# Minibinder edits against methylated-DNA--[protein]-cysteine S-methyltransferase

The target was the methylated-DNA--[protein]-cysteine S-methyltransferase of Candidatus Peribacteria.

Target sequence: MHRKAILQWAAAHIEKADLSSALRSKALRELERYFSGSCSCRMDVPLPGTAFQRLVWRSLIRVPFGHTITYGELATRIGHPRAARAVGTALRKNPLPILVPCHRVVPASGGIGEYVGGTPRKRWLLQFERTGR

Starting binder: SNNDIDDMDFDELVEFTKGMIEALLEDDEDDEDDEDGYFTKEEKKEILEMFNKEVKRLKKSNSEDEKRKALKKYGDEMMDELNDKIEKQ

Modelled complex:
């Protein structure tokens, strides 16, 4: 898996999103900053979706670069400890991968879990965040 | 943290809770109707109708705080019941 391919994949999501030209340009710059090791996603981008989906996605922003949480921990953070399956569904609907860092959510069992971009991309992103490489 | 949910008014909490239930029911979907899932299409429809009916009943309350508490309790109970059915298989 190559850094360029993952960047192009994530950029395609930004280009499909219903964003103004200014917001799209800003999102693309933030995506490039992510790959250069500048790990703060500071985009205030309007996210489509249900109120539940948006709360799940906004709560992810608090998971810092290089860290992970479980589906259950995220469910607890949003006030519904028994909503882990519902959280997983919301993560699969993430409209802006990487900028909304759903790759940082993993199963308690210790595996990689599912990802909107497939397991190879998730594994790459998690390794990148651990090593900076 | 519960702080974002604690800031929701009743209508916002309704949309949040409905979205949570819908997301759980969507996780139960397969390629074929009524096969290999935990709930049939009719059961999913009934679950959402029950939720909407309870919301309608709660809207008659004069207290925003009481409505919010009752809705949260009902939503938690519904999620527990649905998860229990999934676990019983």
């Amino acid at each position: 898996m190559h850094r360029k391919a993952i960047l192009q994949w994530a950029a395609a999501h930004i280009e499909k999103a219903d964003l103004s030209s200014a917001l799209r340009s800003k999102a693309l710059r933030e995506l490039e900053r992510y790959f250069s090791g500048s790990c703060s996603c500071r985009m205030d981008v309007p996210l489509p979706g249900t109120a539940f989906q948006r709360l799940v996605w906004r709560s992810l922003i608090r998971v810092p670069f290089g860290h992970t949480i479980t589906y259950g921990e995220l469910a607890t953070r949003i006030g519904h400890p028994r909503a882990a399956r519902a959280v997983g569904t919301a993560l699969r609907k993430n409209p802006l991968p990487i900028l909304v860092p759903c790759h940082r959510v993993v199963p308690a069992s210790g595996g990689i879990g599912e990802y909107v971009g497939g397991t190879p991309r998730k594994r790459w992103l998690l390794q990148f965040e651990r090593t900076g490489r | 943290s519960n702080n974002d949910i604690d800031d929701m008014d009743f209508d916002e909490l309704v949309e949040f809770t409905k979205g949570m239930i819908e997301a759980l029911l969507e996780d139960d979907e397969d390629d074929e109707d009524d096969e290999d899932g935990y709930f049939t299409k009719e059961e999913k429809k009934e679950i959402l109708e029950m939720f909407n009916k309870e919301v309608k009943r709660l809207k008659k309350s004069n207290s925003e705080d009481e409505k919010r508490k009752a809705l949260k309790k009902y939503g938690d109970e519904m999620m527990d019941e649905l998860n229990d059915k999934i676990e019983k298989q």

All structures and changes in binding described here were computed, and none was checked by experiment.

## E15Q/A23M

The starting binder was the first template, the best design so far against which a mutant was compared. Binder E15 grazed target A51, while A23 lay against target F52, A86 and T89. The modelled interaction got weaker. Q15 made no steady contact, and M23 additionally reached target Q53, A90 and K93. Methionine may have crowded a site suited to alanine.

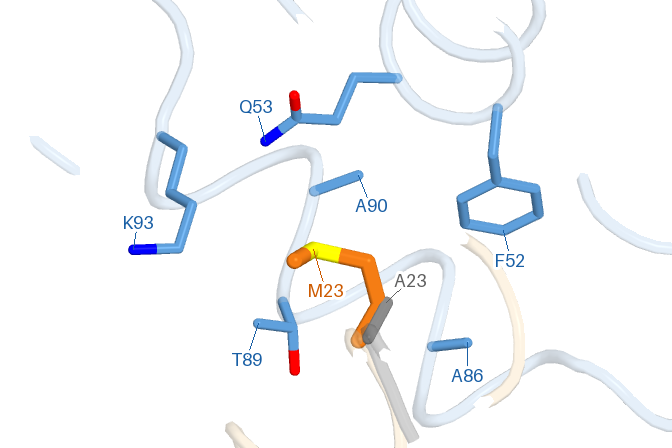
A23M beside target F52, A86, T89 and K93, with the old side chain gray, the new one orange and target residues blue. Throughout, dashed lines are the polar contacts of just the one model drawn; the text follows the consensus of the predictions, so the two can differ.

## M20A/K72E

Binder M20 packed against target F52, H80 and A83, and K72 brushed target G79 and H80. This mutant's modelled interaction was much weaker. A20 reached only F52 and E72 had no lasting contact, so lost hydrophobic packing was a likely contributor.

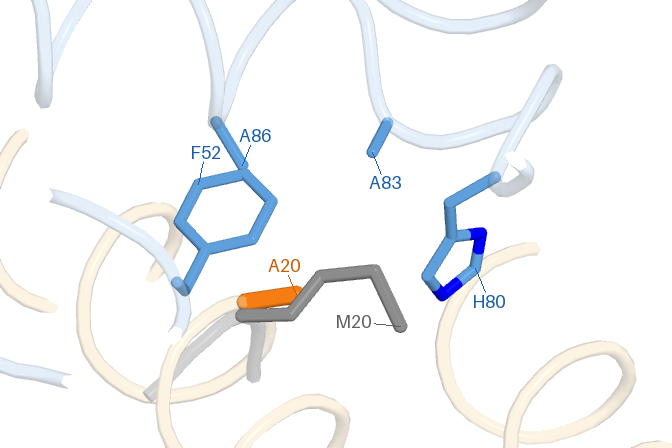
M20A with target F52, H80 and A83.

## S1E/D4E

At the binder's N-terminus, S1 skimmed target R62 and D4 had no steady partner. The modelled interaction was essentially unchanged. E1 made no stable contact, while E4 gained packing on target L55 and a salt bridge to target R58, without evident benefit.

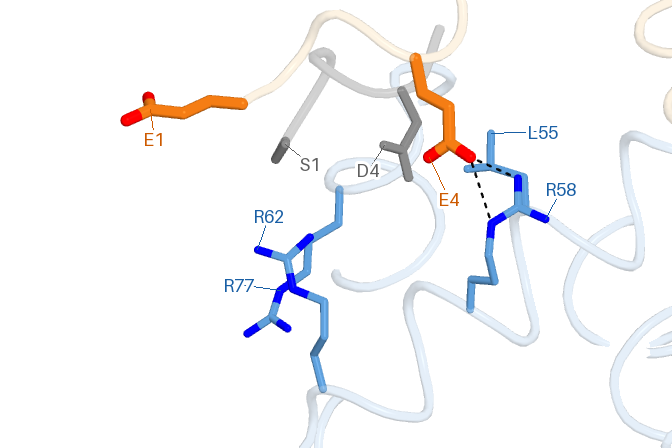
D4E and S1E with target L55, R58 and R62.

## F16R/D84H

Binder F16, in helix 1, covered target A51, F52, L55 and H80, and D84 paired with target R82. The edits greatly weakened the modelled interaction. R16 kept only L55 and H80, and H84 lost the salt bridge. A charge on this largely nonpolar patch was probably costly.

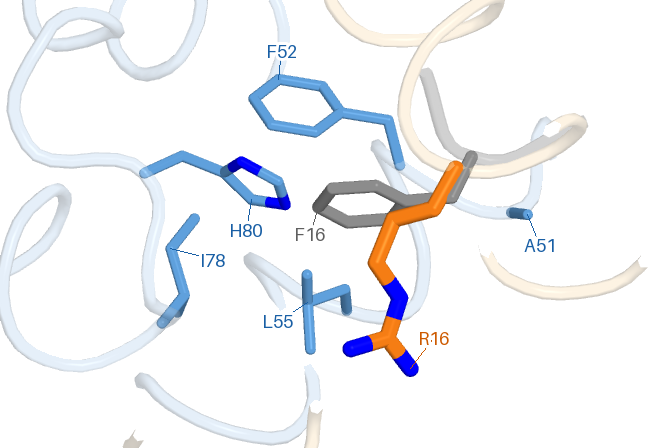
F16R with target A51, F52, L55 and H80.

## I5T/E87R

Binder I5 rested on target L55, and E87 formed a salt bridge with target R82. A weaker modelled interaction resulted. T5 only grazed the target, and R87 placed a positive charge beside target R85. Either reduced packing or repulsion could have been responsible.

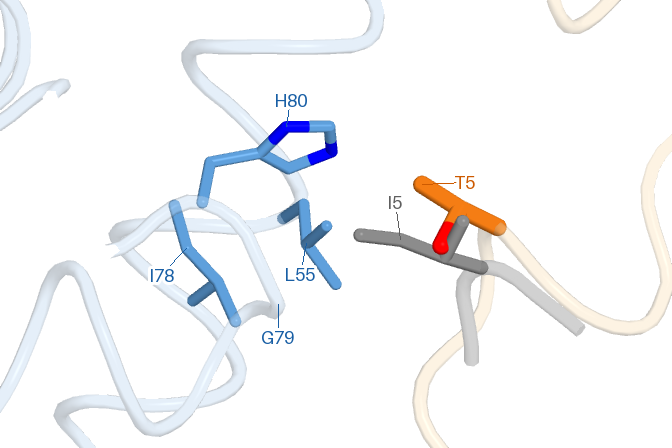
I5T with target L55, I78 and H80.

## F16V/D30R

Binder F16 spanned target A51, F52, L55 and H80, while loop residue D30 had no steady contact. The modelled interaction got stronger, and this mutant became the template. V16 kept A51 and L55. R30 bridged to target E114 and lay against target R92 despite their like charges. Binder N3 and D4 also engaged target S59, R77 and G79, perhaps because valine left room for the N-terminal loop, though neither edit was tested alone.

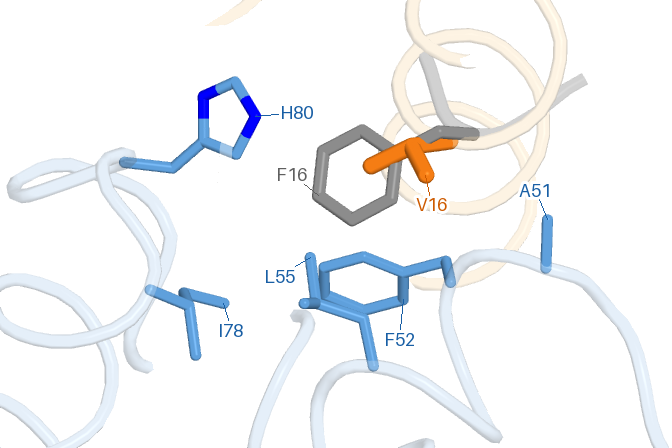
F16V with target A51, F52, L55 and H80.

## L24N/D80N

Binder L24 leaned on target R85, and D80 formed a salt bridge with target R82. These edits strengthened the modelled interaction and were carried into the template. N24 added a hydrogen bond to R85 involving backbone, and N80 hydrogen-bonded to R82. Binder D4 and I5 gained contacts with target I78, while R30 lost its bridge to target E114. A polar amide may have suited the exposed R85 better than leucine did.

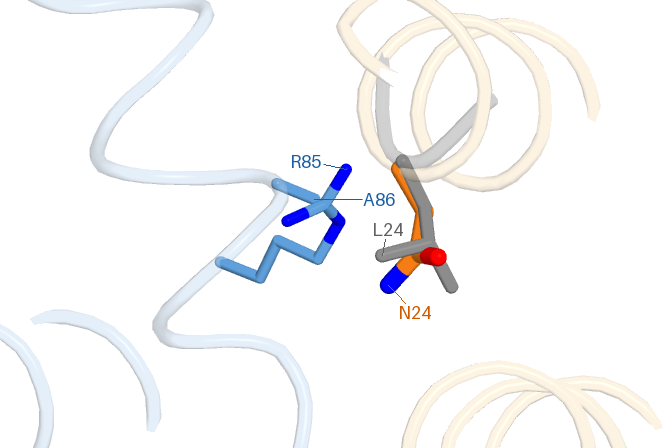
L24N with target R85 and A86.

## D27A/N83Q

Binder D27 paired with target R92, and N83 hydrogen-bonded to the backbone of target R82. The modelled interaction became far weaker. A27 gained a backbone hydrogen bond to target R85 but lost the salt bridge, and Q83 hardly touched the target. Both sites probably relied on short polar side chains.

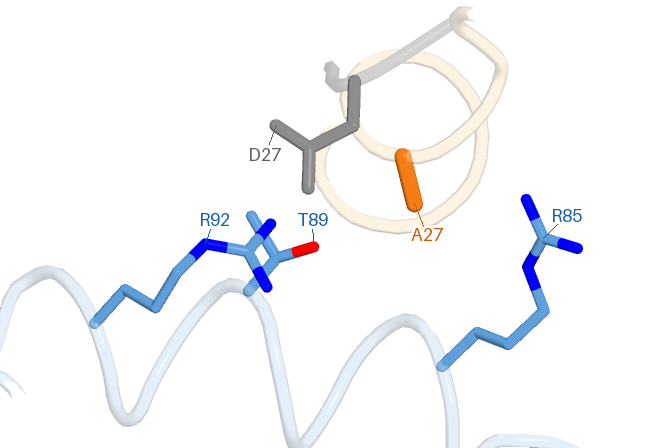
D27A with target R85, T89 and R92.

## E42K/I86V

Binder E42, in helix 2, had no steady target contact, and I86 sat against target R85. The modelled interaction stayed about level. K42 remained unengaged and V86 still met R85, suggesting that isoleucine's extra carbon mattered little.

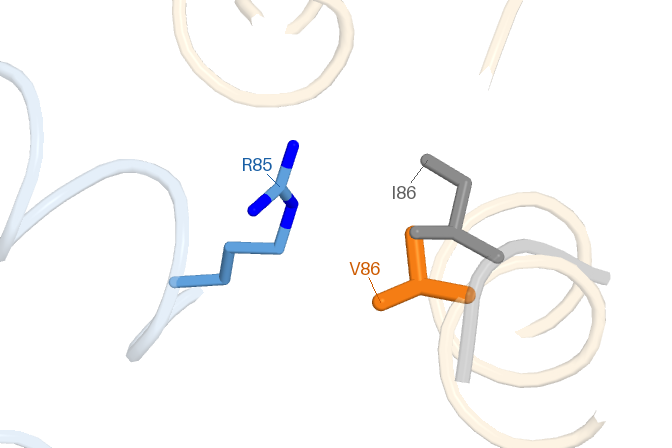
I86V with target R85.

## D4L/D76T

Binder D4 now packed on target L55 and I78, bonded to target S59 and R62, and paired its backbone with target R77 and I78. Binder D76 hydrogen-bonded to target H80. The mutant had a weaker modelled interaction. L4 retained the packing and backbone pairing, but without a carboxylate it lost the bonds to S59 and R62, a plausible cause. T76 only brushed H80.

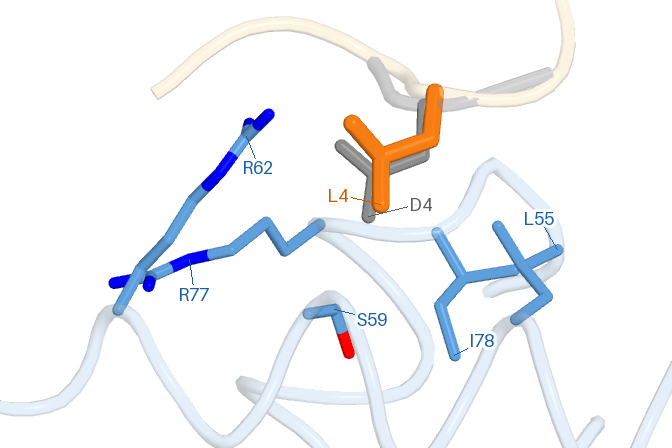
D4L with target L55, S59, R62, R77 and I78.

## D76P/M79F

In binder helix 3, D76 bonded to target H80, and M79 lay across target R82 and A83. The modelled interaction weakened sharply, and the complex could not be placed reliably. No new contacts could be trusted, although proline may have disrupted the helix.

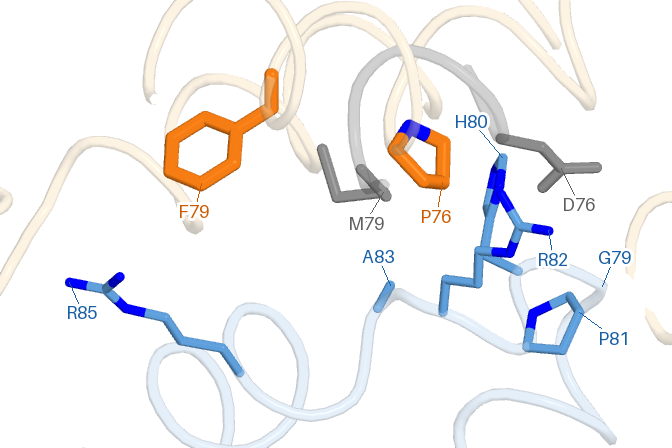
D76P and M79F with target H80, R82 and A83.

## M20F/I86F

Binder M20 touched target F52, H80 and A83, and I86 touched target R85. With both aromatic, the modelled interaction was much weaker. F86 still met R85, but F20 lost A83. A rigid ring probably could not follow the surface as methionine did.

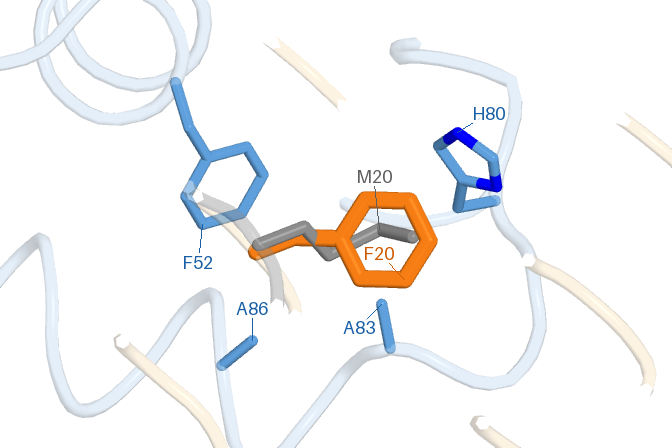
M20F with target F52, H80 and A83.

## E26D/N80D

Binder E26 packed on target T89 and paired with target K93, while N80 hydrogen-bonded to target R82. Little changed in the modelled interaction. D26 kept both partners and D80 restored the salt bridge to R82, so these conservative swaps appeared tolerable.

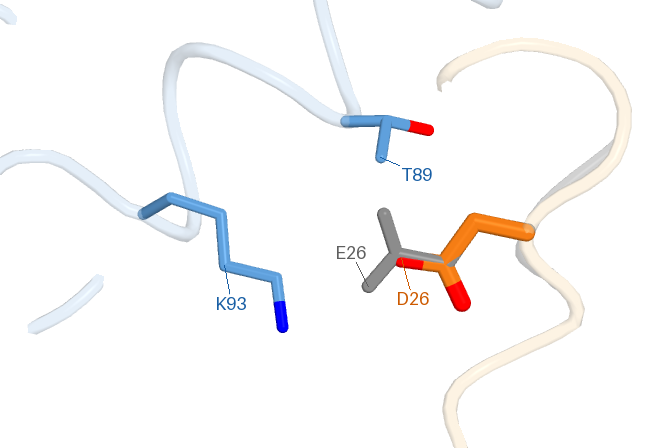
E26D with target T89 and K93.

## M20F/M79Q

Binder M20 contacted target F52, H80 and A83, and M79 contacted target R82 and A83. The modelled interaction got far weaker. Q79 kept its neighbours, though with a more polar side chain, and F20 again missed A83. The repeat suggested that phenylalanine fitted position 20 poorly.

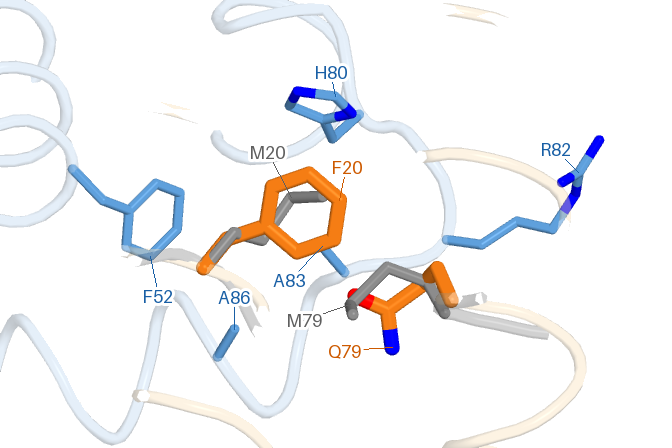
M20F and M79Q with target F52, H80, R82 and A83.

## G19A/D76Q

Binder G19 lay just within reach of target F52, and D76 bonded to target H80. This pair weakened the modelled interaction. A19 packed on F52, but Q76 lost the hydrogen bond and binder V16 shifted from target L55 toward F52. The added methyl may have nudged helix 1.

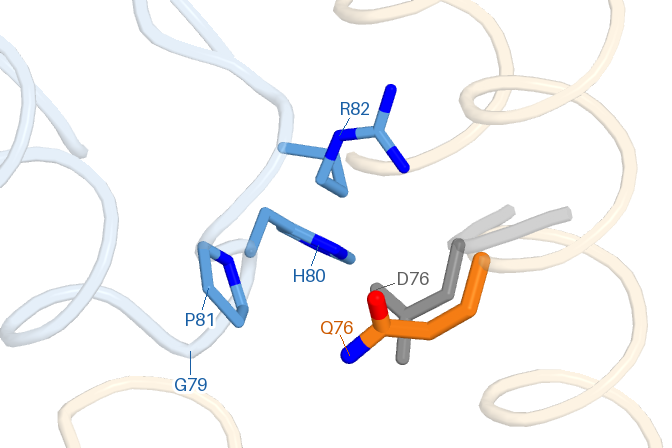
D76Q with target G79, H80, P81 and R82.

## D4E/D76T

Binder D4 held target L55, S59, R62, R77 and I78, and D76 held target H80. The modelled interaction came out weaker. E4 kept only L55 and the R62 salt bridge, and T76 had no steady contact. Glutamate, tolerated when position 4 was unengaged, now seemed too long to preserve the backbone pairing.

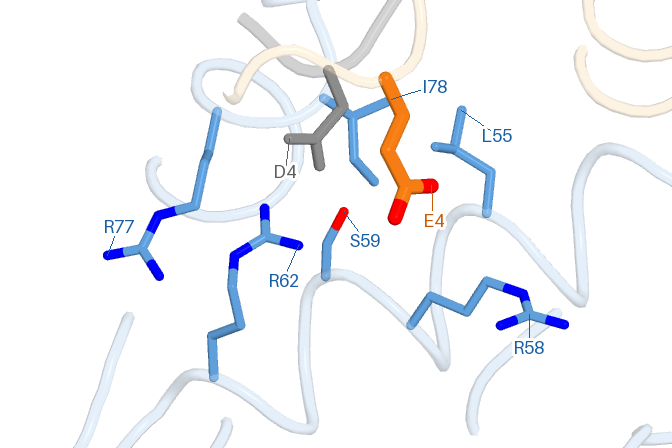
D4E with target L55, S59, R62, R77 and I78.

## D4V/M20L

Binder D4 tied the N-terminal loop to target S59, R62, R77 and I78, and M20 packed on target F52, H80 and A83. Again the modelled interaction weakened. V4 retained only target L55 and the R77 backbone bond, while L20 lost A83. Both losses probably counted.

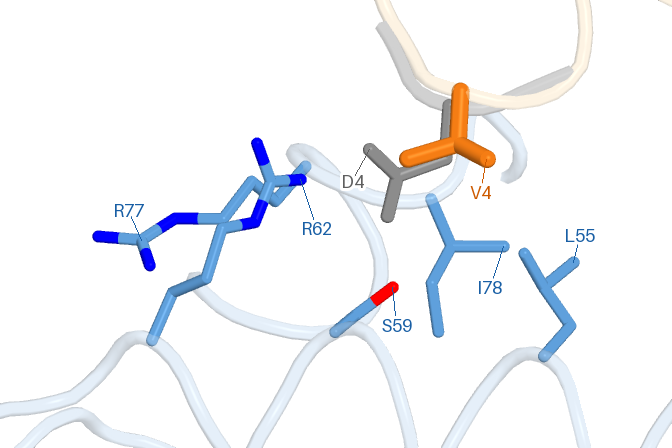
D4V with target L55, S59, R62, R77 and I78.

## E26A/D76E

Binder E26 met target T89 and K93, and D76 bonded to target H80. A much weaker modelled interaction followed. A26 scarcely reached T89 and E76 had no stable partner. Since aspartate had been tolerated at 26, losing the charge opposite K93 likely contributed.

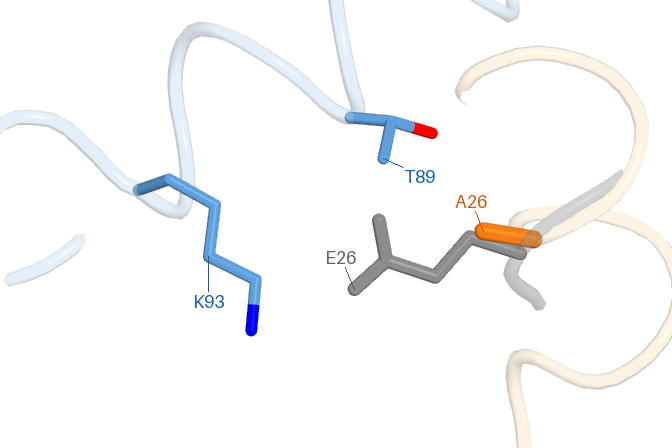
E26A with target T89 and K93.

## D76T/N80D

Binder D76 and N80 hydrogen-bonded to target H80 and R82, respectively. The modelled interaction held roughly steady. T76 only grazed H80, while D80 formed a salt bridge with R82. Unless that bridge compensated, the H80 bond was dispensable, pointing to position 4 in the earlier D76T mutants.

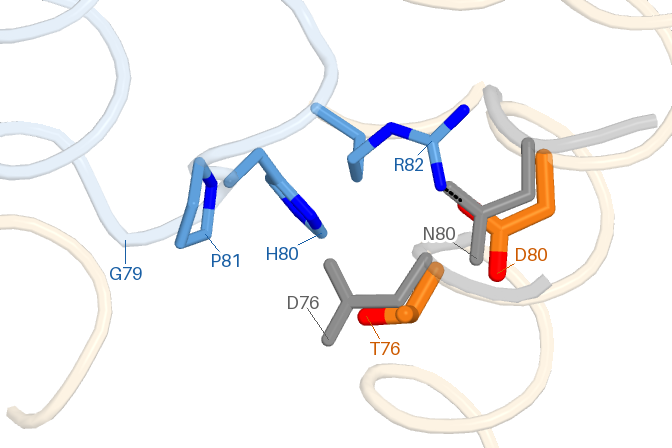
N80D and D76T with target H80 and R82.

## The final design and what the target wants

The best design carried F16→V/L24→N/D30→R/D80→N. Its modelled interaction was far stronger than the starting binder's, and its interface was predicted with confidence.

Final binder: SNNDIDDMDFDELVEVTKGMIEANLEDDERDEDDEDGYFTKEEKKEILEMFNKEVKRLKKSNSEDEKRKALKKYGDEMMNELNDKIEKQ

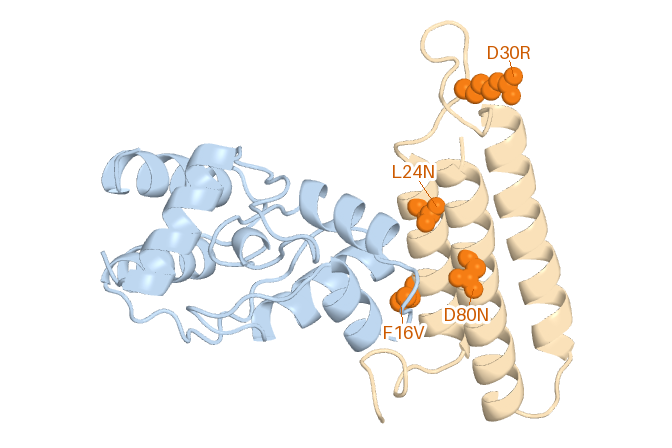
The final complex, with the target pale blue, the binder pale orange and side chains that differ from the start as orange spheres.

The predictions favored a snug nonpolar core on target A51, F52, L55, A83 and A86, supplied by a compact valine at binder position 16, a flexible methionine at 20 and a small alanine at 23. They also favored aspartate at binder position 4, which engaged target S59 and R62 while the backbones of binder D4 and I5 paired with target I78.

Around this core, the target's basic residues were best met by acids at binder positions 26 and 27, facing target K93 and R92, and by asparagines at 24 and 83, facing target R85 and the R82 backbone. Binder position 80 accepted asparagine or aspartate, and 86 accepted isoleucine or valine.

The predictions disfavored mutants with arginine at binder position 16 or 87, proline at 76, alanine at 26 or 27, any tested replacement of M20 or M79, or a change to D4 once it was engaged. Because the edits came in pairs, these single-position preferences remained inferences.